# Shaping a minibinder for a polyketide cyclase

A tyrosine sits on a helix of the target, a polyketide cyclase from Alphaproteobacteria, close to a leucine, a tryptophan and an arginine. The site around it also takes in a largely hydrophobic loop and a more polar strand.

Target sequence: MKTVHLSHDYPVSPERLWALATDYGALARVMEGIIAFEGLPEGRVREGQQVDVMVSLFGKLPKQPYHMEVLECDDSRMVLRSSEKGAGVKAWRHKLSVTPTAEGSRLTDRIEIEAGMLTGVFALWARYLYGARHKPRLRLLESGAY

Starting minibinder, 73 residues: LLEELLGIAADIMKDVKKELEQAEADGDFDAKTNGNELDDLNGNLTVDTLLAAIAASLLFIVIETVKEAKANQ

The predicted pose of the binder on its target:
């Protein structure tokens, strides 16, 4: 099992960052150009949701089924935990949290991956994927849409 | 089907390579500069290792797609 940890700082309140991080529409926009979603719900992420979508890597490869289960979504603690599988991934556990900083807020991603011999490959993919979200999130926050 | 999908994957990899090489040149590639907590992958984080991992993931999807097409014929 490998764990991937990333943190990114944003110049906005924790409340704004959390609202963006728990909005399905924002997820689709942040991931545009990396993963295209079909069938993603609208609105806010809620604890206990089970979401079945189709994903296309880079919007160009054939769509693959992807399953997400929201294990925890605590608005007061600003913690989101999910279990995910599909598109070649056997199991991911993802924890997202938002904390205040002196200059705004910090979003932390923790991903736990078990994939046997492929665990190292998927860990590097996760590092790329979750690292690639930072600049699109900054652009969305600067636009005022959130 | 296979040849078409491999062509699409190759085009994706060309674009991703340019993106990662540009990020490295801009100094945006180092995980430490993003405030990231380190994991046991930090010593292996290079443009080449990321490209290899992305290519393997694309190839996996191509192979799974071809298998599904054969099963559904």
């Amino acid at each position: 099992m490998k764990t991937v940890h990333l943190s990114h700082d944003y110049p906005v309140s924790p409340e704004r960052l959390w609202a963006l991080a728990t909005d399905y529409g924002a997820l689709a926009r942040v991931m545009e150009g990396i993963i295209a979603f079909e069938g993603l719900p609208e609105g806010r992420v809620r604890e206990g949701q089970q979401v079945d979508v189709m994903v296309s890597l880079f919007g160009k490869l054939p769509k693959q089924p992807y399953h997400m289960e929201v294990l925890e979504c605590d608005d007061s603690r600003m913690v989101l935990r999910s279990s995910e599988k599909g598109a070649g991934v056997k199991a991911w556990r993802h924890k997202l949290s938002v904390t205040p900083t002196a200059e705004g807020s910090r979003l932390t991603d923790r991903i736990e991956i078990e994939a046997g011999m492929l665990t190292g490959v998927f860990a590097l993919w996760a590092r790329y994927l979750y690292g690639a979200r930072h600049k699109p999130r900054l652009r969305l926050l600067e636009s005022g849409a959130y | 089907l296979l040849e078409e999908l491999l062509g699409i994957a190759a085009d994706i990899m060309k674009d991703v390579k340019k993106e990662l090489e540009q990020a490295e040149a801009d100094g945006d590639f180092d995980a430490k500069t993003n405030g990231n907590e380190l994991d046991d992958l930090n010593g292996n984080l290079t443009v080449d290792t990321l490209l290899a991992a992305i290519a393997a993931s694309l190839l996996f999807i191509v192979i799974e797609t071809v298998k599904e097409a054969k099963a559904n014929q």

All structures and binding effects here are inferred by computation, not observed in experiments. Each round mutates the incumbent, the best binder so far, and only mutations predicted to be advantageous carry forward.

## Round 1

Problem: Binder A53, in helix 3, rests against target V121 and L124. What does A53→E do?

Solution: It is predicted to be damaging. No reliable bound arrangement emerges, probably because glutamate pushes a larger, charged group into a hydrophobic patch.

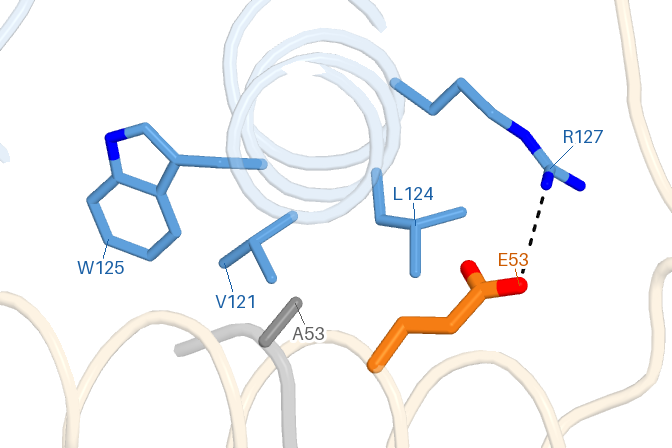
A53→E beside target V121, L124, W125 and R127, with the old side chain gray, the new one orange and target residues blue. These views use one predicted model apiece and draw its polar contacts as dashes; the description keeps to bonds found in a majority of the models.

## Round 2

Problem: In binder helix 3, L50 touches target L124, and L58 meets target L57, F58 and L61. How does L50→E + L58→H fare?

Solution: The pair is predicted to be damaging, and the binder cannot be placed with confidence. Losing hydrophobic packing is the likely cause, though neither mutation can be blamed alone.

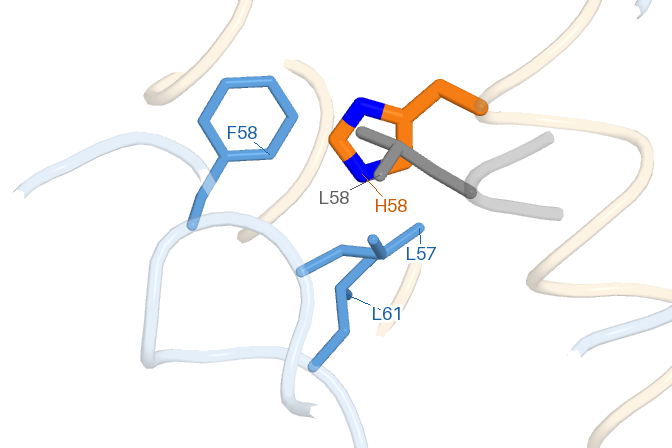
L58→H with target L57, F58 and L61.

## Round 3

Problem: Binder K32, in helix 2, has no consistent target partner. What follows from K32→Y?

Solution: Predicted to be advantageous, this variant becomes the incumbent. Y32 lies against target Y128, G131 and A132, and its backbone hydrogen-bonds to target R127. The ring probably covers helix surface that the flexible lysine leaves open. Binder V16 and E19 also gain contact with target Y128, while helix 3 gives up some packing.

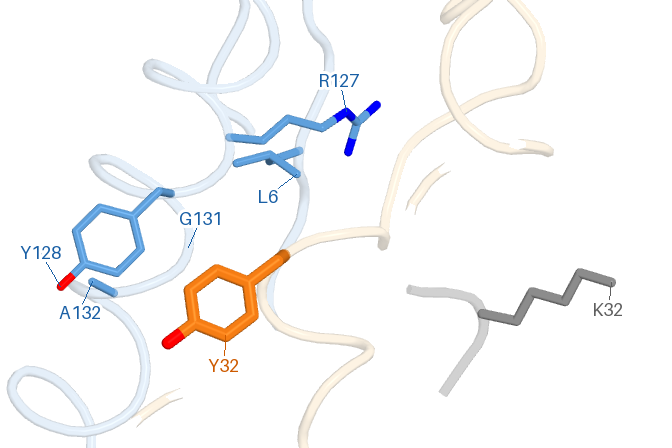
K32→Y near target R127, Y128, G131 and A132, with the old binder overlaid on the new pose.

## Round 4

Problem: Binder S57, in helix 3, touches target W125. What is the effect of S57→V?

Solution: The mutation is predicted to be advantageous and is kept. Valine contacts target F122 as well as W125, and its methyl groups likely suit these aromatic rings better than a hydroxyl does.

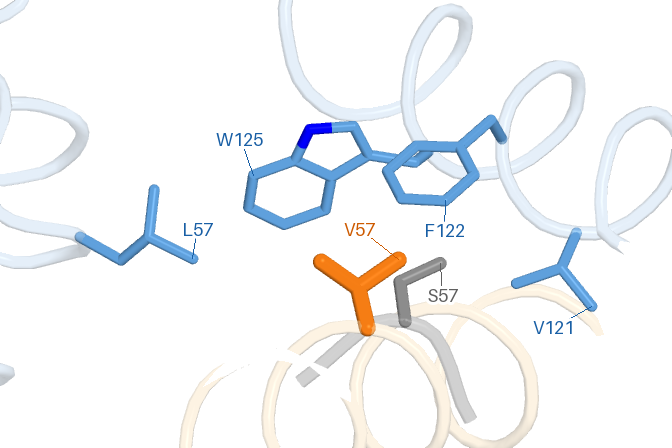
S57→V with target L57, V121, F122 and W125.

## Round 5

Problem: Binder loop residue L38 grazes target H5. What happens with L38→D?

Solution: It is predicted to be tolerated, so the incumbent stays. The aspartate only brushes target T3, apparently trading one marginal contact for another.

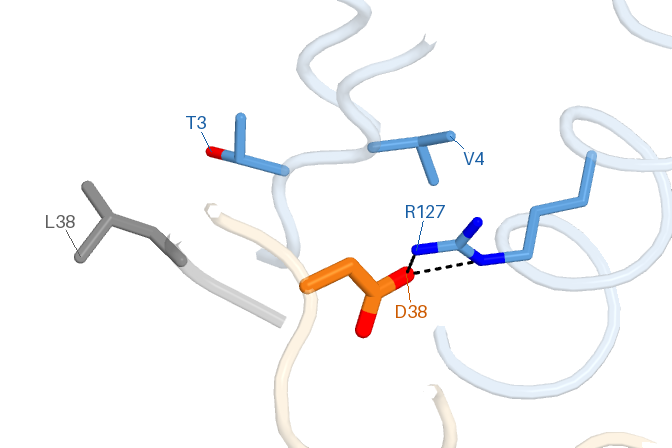
L38→D near target T3, V4 and R127, with the old binder overlaid on the new pose.

## Round 6

Problem: Binder I8, in helix 1, meets target K60 and L61, while binder loop residue N34 hydrogen-bonds to the backbone of target S7. What does I8→L + N34→W do?

Solution: Together they are predicted to be tolerated, and neither is kept. L8 only skims target K60 and L61, and W34 lightly touches target L6, S7 and H8 without the hydrogen bonding. The contacts do not explain why this costs so little.

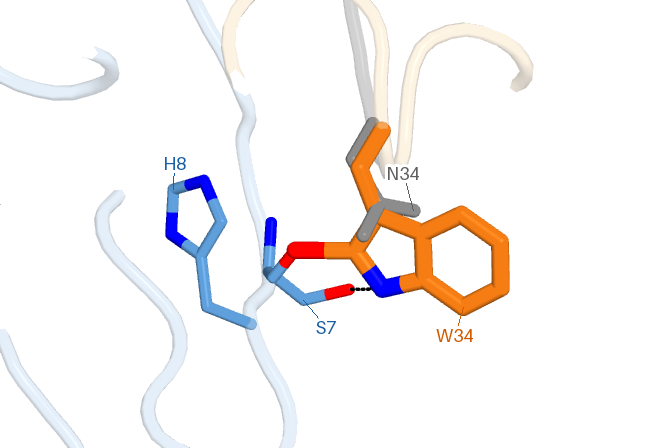
N34→W with target S7 and H8.

## Round 7

Problem: Binder E68, in helix 3, makes no lasting target contact. How does E68→K fare?

Solution: The charge reversal is predicted to be tolerated, probably because lysine also stays off the target. Some distant contacts disappear at no evident cost, including the salt bridge from binder D39 to target R127.

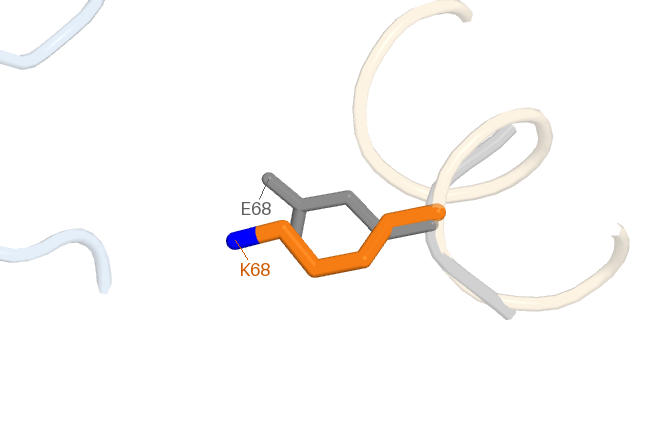
E68→K, with no target residue near enough to show.

## Round 8

Problem: Binder A31, in helix 2, touches target H134 and hydrogen-bonds through its backbone to target H8. Binder A53 rests on target L124. What comes of A31→T + A53→V?

Solution: The combination is predicted to be damaging. T31 adds hydrogen bonds to target H8 and the G131 backbone but leaves H134, while V53 extends to target V121 and W125. Binder V16 and E19 lose target Y128, and binder T49 loses target L124. The branched side chains may shift how the binder sits, but their effects cannot be separated.

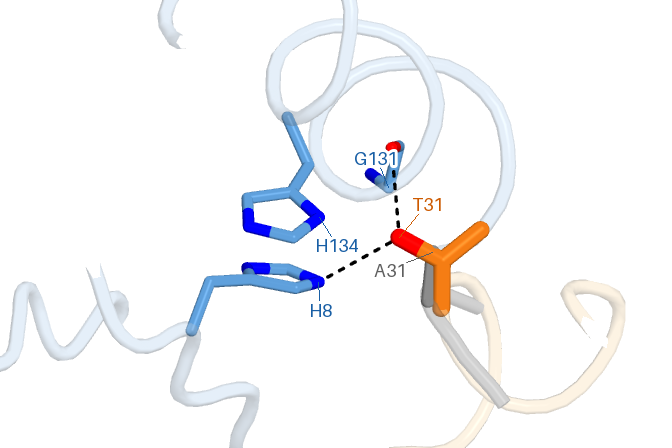
A31→T with target H8, G131 and H134.

## Round 9

Problem: Binder loop residue L45 brushes target L124 and R127. What does L45→V change?

Solution: Valine is predicted to be tolerated. It settles against target R127, while binder T49 loses target L124. This lightly engaged position seems to accept either hydrophobic side chain.

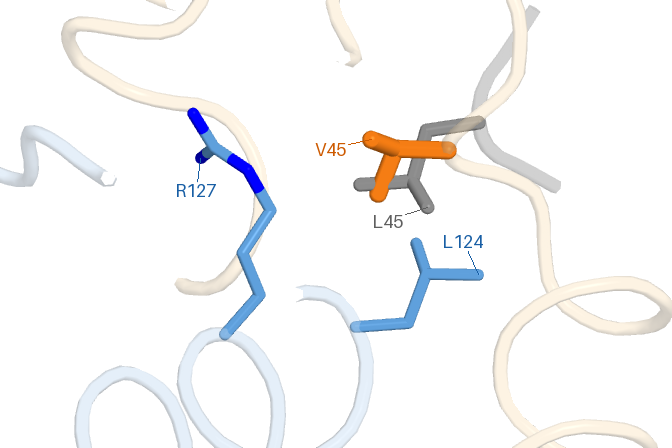
L45→V with target L124 and R127.

## Round 10

Problem: Binder loop residue N36 hydrogen-bonds to target R127. What follows from N36→D?

Solution: It is predicted to be tolerated, with no clear gain. D36 contacts target V4, H5 and R127, hydrogen-bonding to the H5 backbone and forming a salt bridge with R127. The cost of stripping water from the charge may offset these additions.

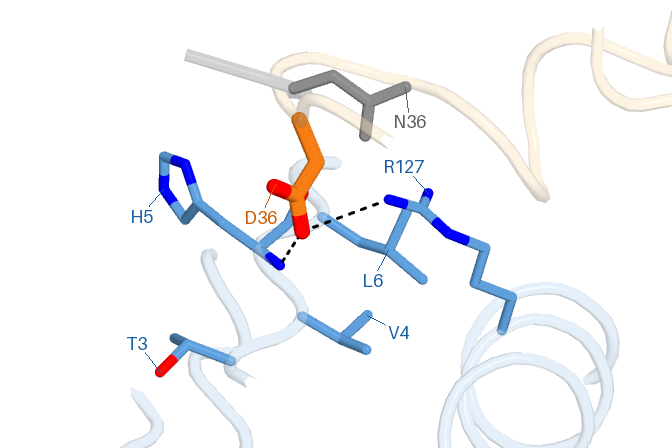
N36→D with target V4, H5 and R127.

## Round 11

Problem: Binder T65, in helix 3, leans on target P62. How does T65→S fare?

Solution: Serine is predicted to be tolerated. It keeps target P62 and hydrogen-bonds to target Q64, suggesting that the methyl group is dispensable. A new salt bridge from binder D40 to target K2 brings no evident benefit.

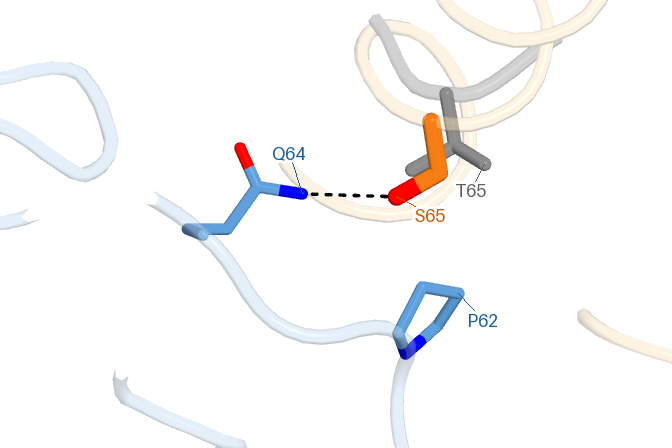
T65→S with target P62 and Q64.

## Round 12

Problem: Binder V16, in helix 1, touches target F58 and Y128. Binder A31 meets target H134 and bonds through its backbone to target H8. What does V16→L + A31→L do?

Solution: The pair is predicted to be advantageous, and both join the incumbent. The leucines keep the old partners, and L31 also reaches target K135. Longer hydrophobic side chains may fill space better, though either or both could be responsible.

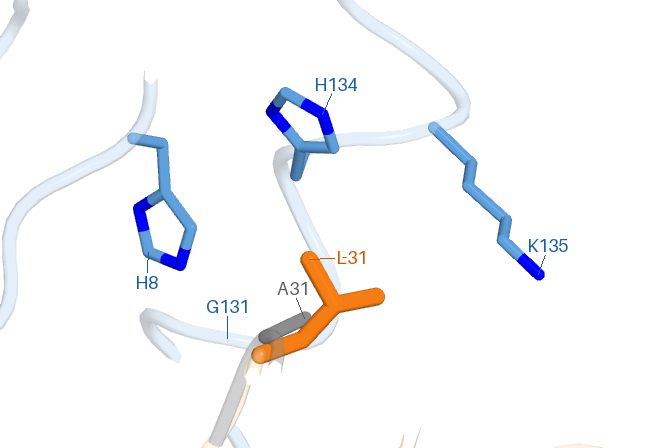
A31→L with target H8, G131, H134 and K135.

## Round 13

Problem: Binder I61, in helix 3, contacts target Q64 and A87. What happens with I61→V?

Solution: The shorter side chain is predicted to be tolerated. It retains target Q64 and loses A87, so the latter contact probably contributes little.

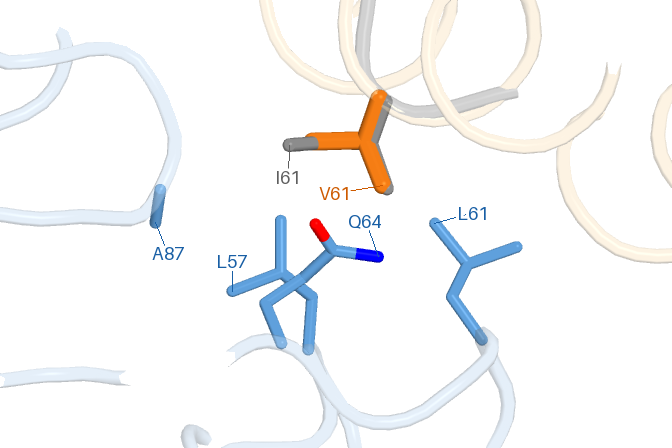
I61→V with target L57, L61, Q64 and A87.

## Round 14

Problem: The backbone of binder loop residue G35 hydrogen-bonds to target H5. What is the effect of G35→T?

Solution: Threonine is predicted to be damaging. It bonds to the backbone of target H5, and binder N34 and N36 also gain hydrogen bonds to that residue, so the contacts do not explain the result. The loop may need a shape that glycine adopts more easily.

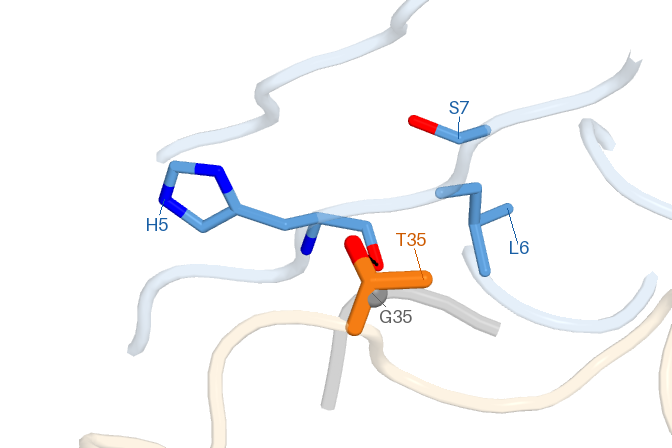
G35→T with target H5, L6 and S7.

## Round 15

Problem: Binder L16, in helix 1, lies against target F58 and Y128. How does L16→W fare?

Solution: It is predicted to be severely damaging. W16 keeps both partners and hydrogen-bonds to target Y128, but binder E19 loses its hydrogen bond to that tyrosine and binder L20 its packing there. Binder I12 also loses target L61. The bulky indole probably displaces its neighbours.

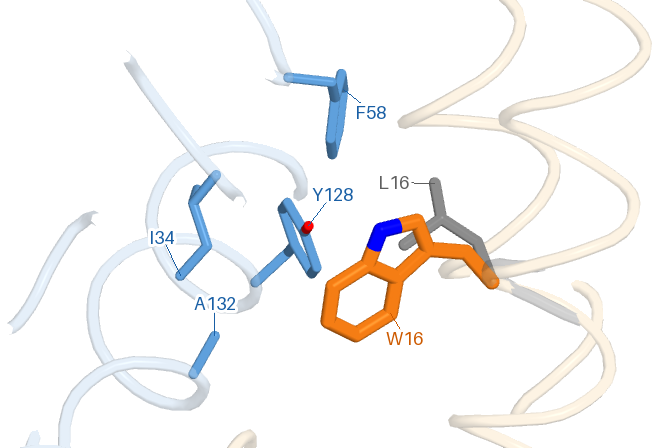
L16→W with target I34, F58, Y128 and A132.

## Round 16

Problem: In the present incumbent, binder loop residue L38 grazes target T3. What does L38→D do here?

Solution: It is predicted to be advantageous and carries forward. D38 hydrogen-bonds to target H5 and forms a salt bridge with target R110. Binder N36 gains backbone pairing with target H5, although binder L31 loses target K135. The same mutation finds no such partners in round 5, before binder L16 and L31 are present, so its value likely depends on how the loop is positioned.

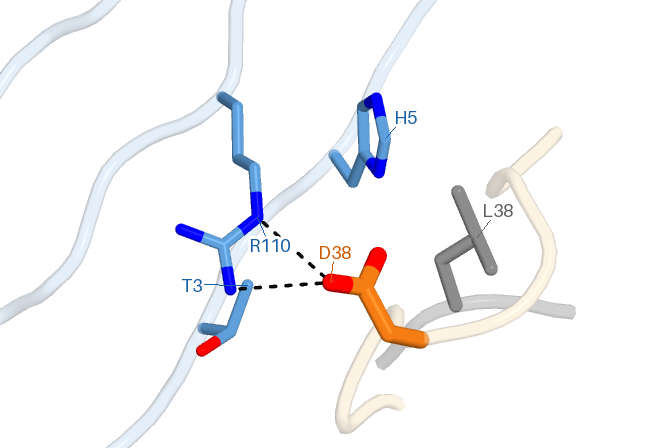
L38→D with target T3, H5 and R110.

## Round 17

Problem: Binder loop residue D39 forms a salt bridge with target R127 and hydrogen-bonds to the backbone of target H5. What follows from D39→L?

Solution: The swap is predicted to be damaging. Leucine finds no stable partner, and binder N36 loses its hydrogen bonds to target H5 and S7. The aspartate probably helps hold the loop against the strand.

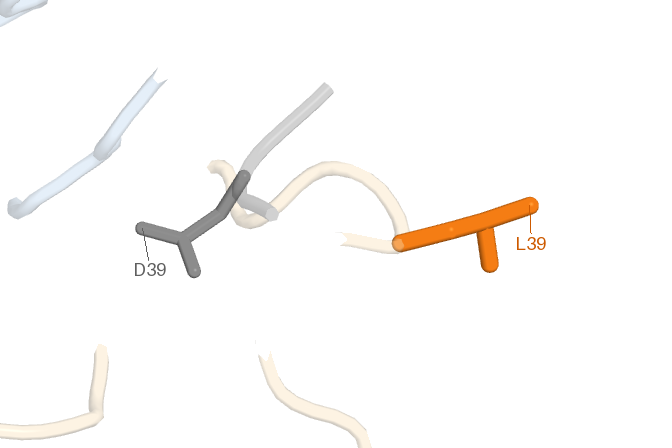
D39→L, with the old binder overlaid on the new pose and no target residue near enough to show.

## Round 18

Problem: Binder E64, in helix 3, has no regular target contact. What comes of E64→R?

Solution: Arginine is predicted to be tolerated. It reaches target A87, and binder F60 gains target F122, but these contacts may be too peripheral to matter.

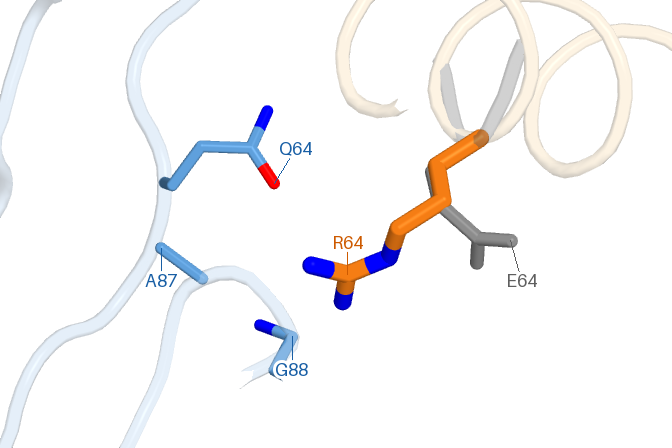
E64→R with target Q64, A87 and G88.

## Round 19

Problem: Binder loop residue N36 lies against target H5, pairs with its backbone and hydrogen-bonds to target S7. What does N36→Q do?

Solution: This mutation is predicted to be tolerated, leaving the incumbent in place. Q36 touches target H5, L6 and S7. It preserves the backbone pairing and the bond to S7, which likely matter more than side-chain length.

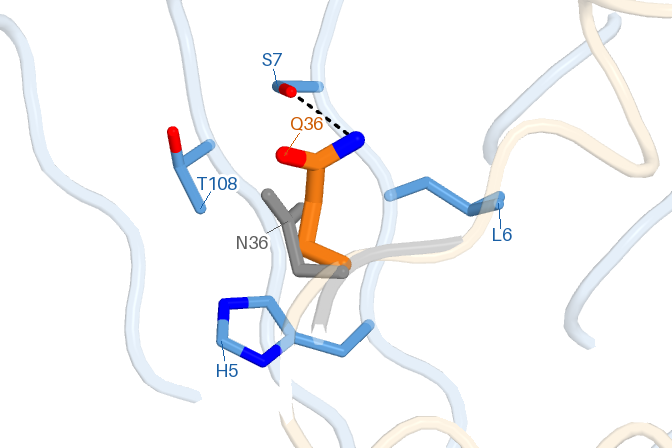
N36→Q with target H5, L6, S7 and T108.

## The final design

The best design in the series carries V16→L + A31→L + K32→Y + L38→D + S57→V, a combination predicted to be strongly advantageous over the start.

Final sequence: LLEELLGIAADIMKDLKKELEQAEADGDFDLYTNGNEDDDLNGNLTVDTLLAAIAAVLLFIVIETVKEAKANQ

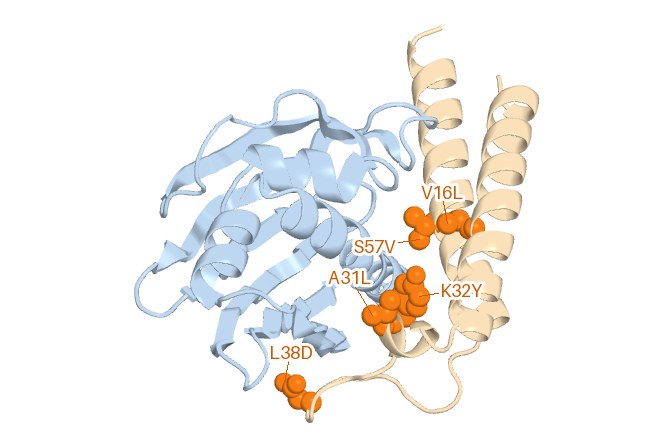
The whole final complex, with the target pale blue, the binder pale orange and side chains that differ from the start as orange spheres.

## What this target wants

The predictions favor hydrophobic cover for the target helix. That means an aromatic ring at binder position 32 against target Y128, G131 and A132, and a compact nonpolar side chain at binder 57 against target F122 and W125. Leucines at binder 16 and 31 are favored as a pair. Binder L50, A53 and I54 extend the modelled packing along this helix, while binder I8, I12 and L58 cover the target loop around F58 and L61.

Along the target strand, the predictions favor a polar binder loop, with glycine at 35, backbone pairing at 36, and aspartates at 38 and 39 placed to reach target R110 and R127, respectively. Binder positions 45, 61, 64, 65 and 68 tolerate the substitutions tried.

In the binder, the predictions argue against glutamate at 53, polar replacements at 50 and 58 together, tryptophan at 16, threonine at 35, leucine at 39, and threonine at 31 combined with valine at 53. They favor side chains that fit without displacing their neighbours, and added hydrogen bonds alone do not ensure better predicted binding.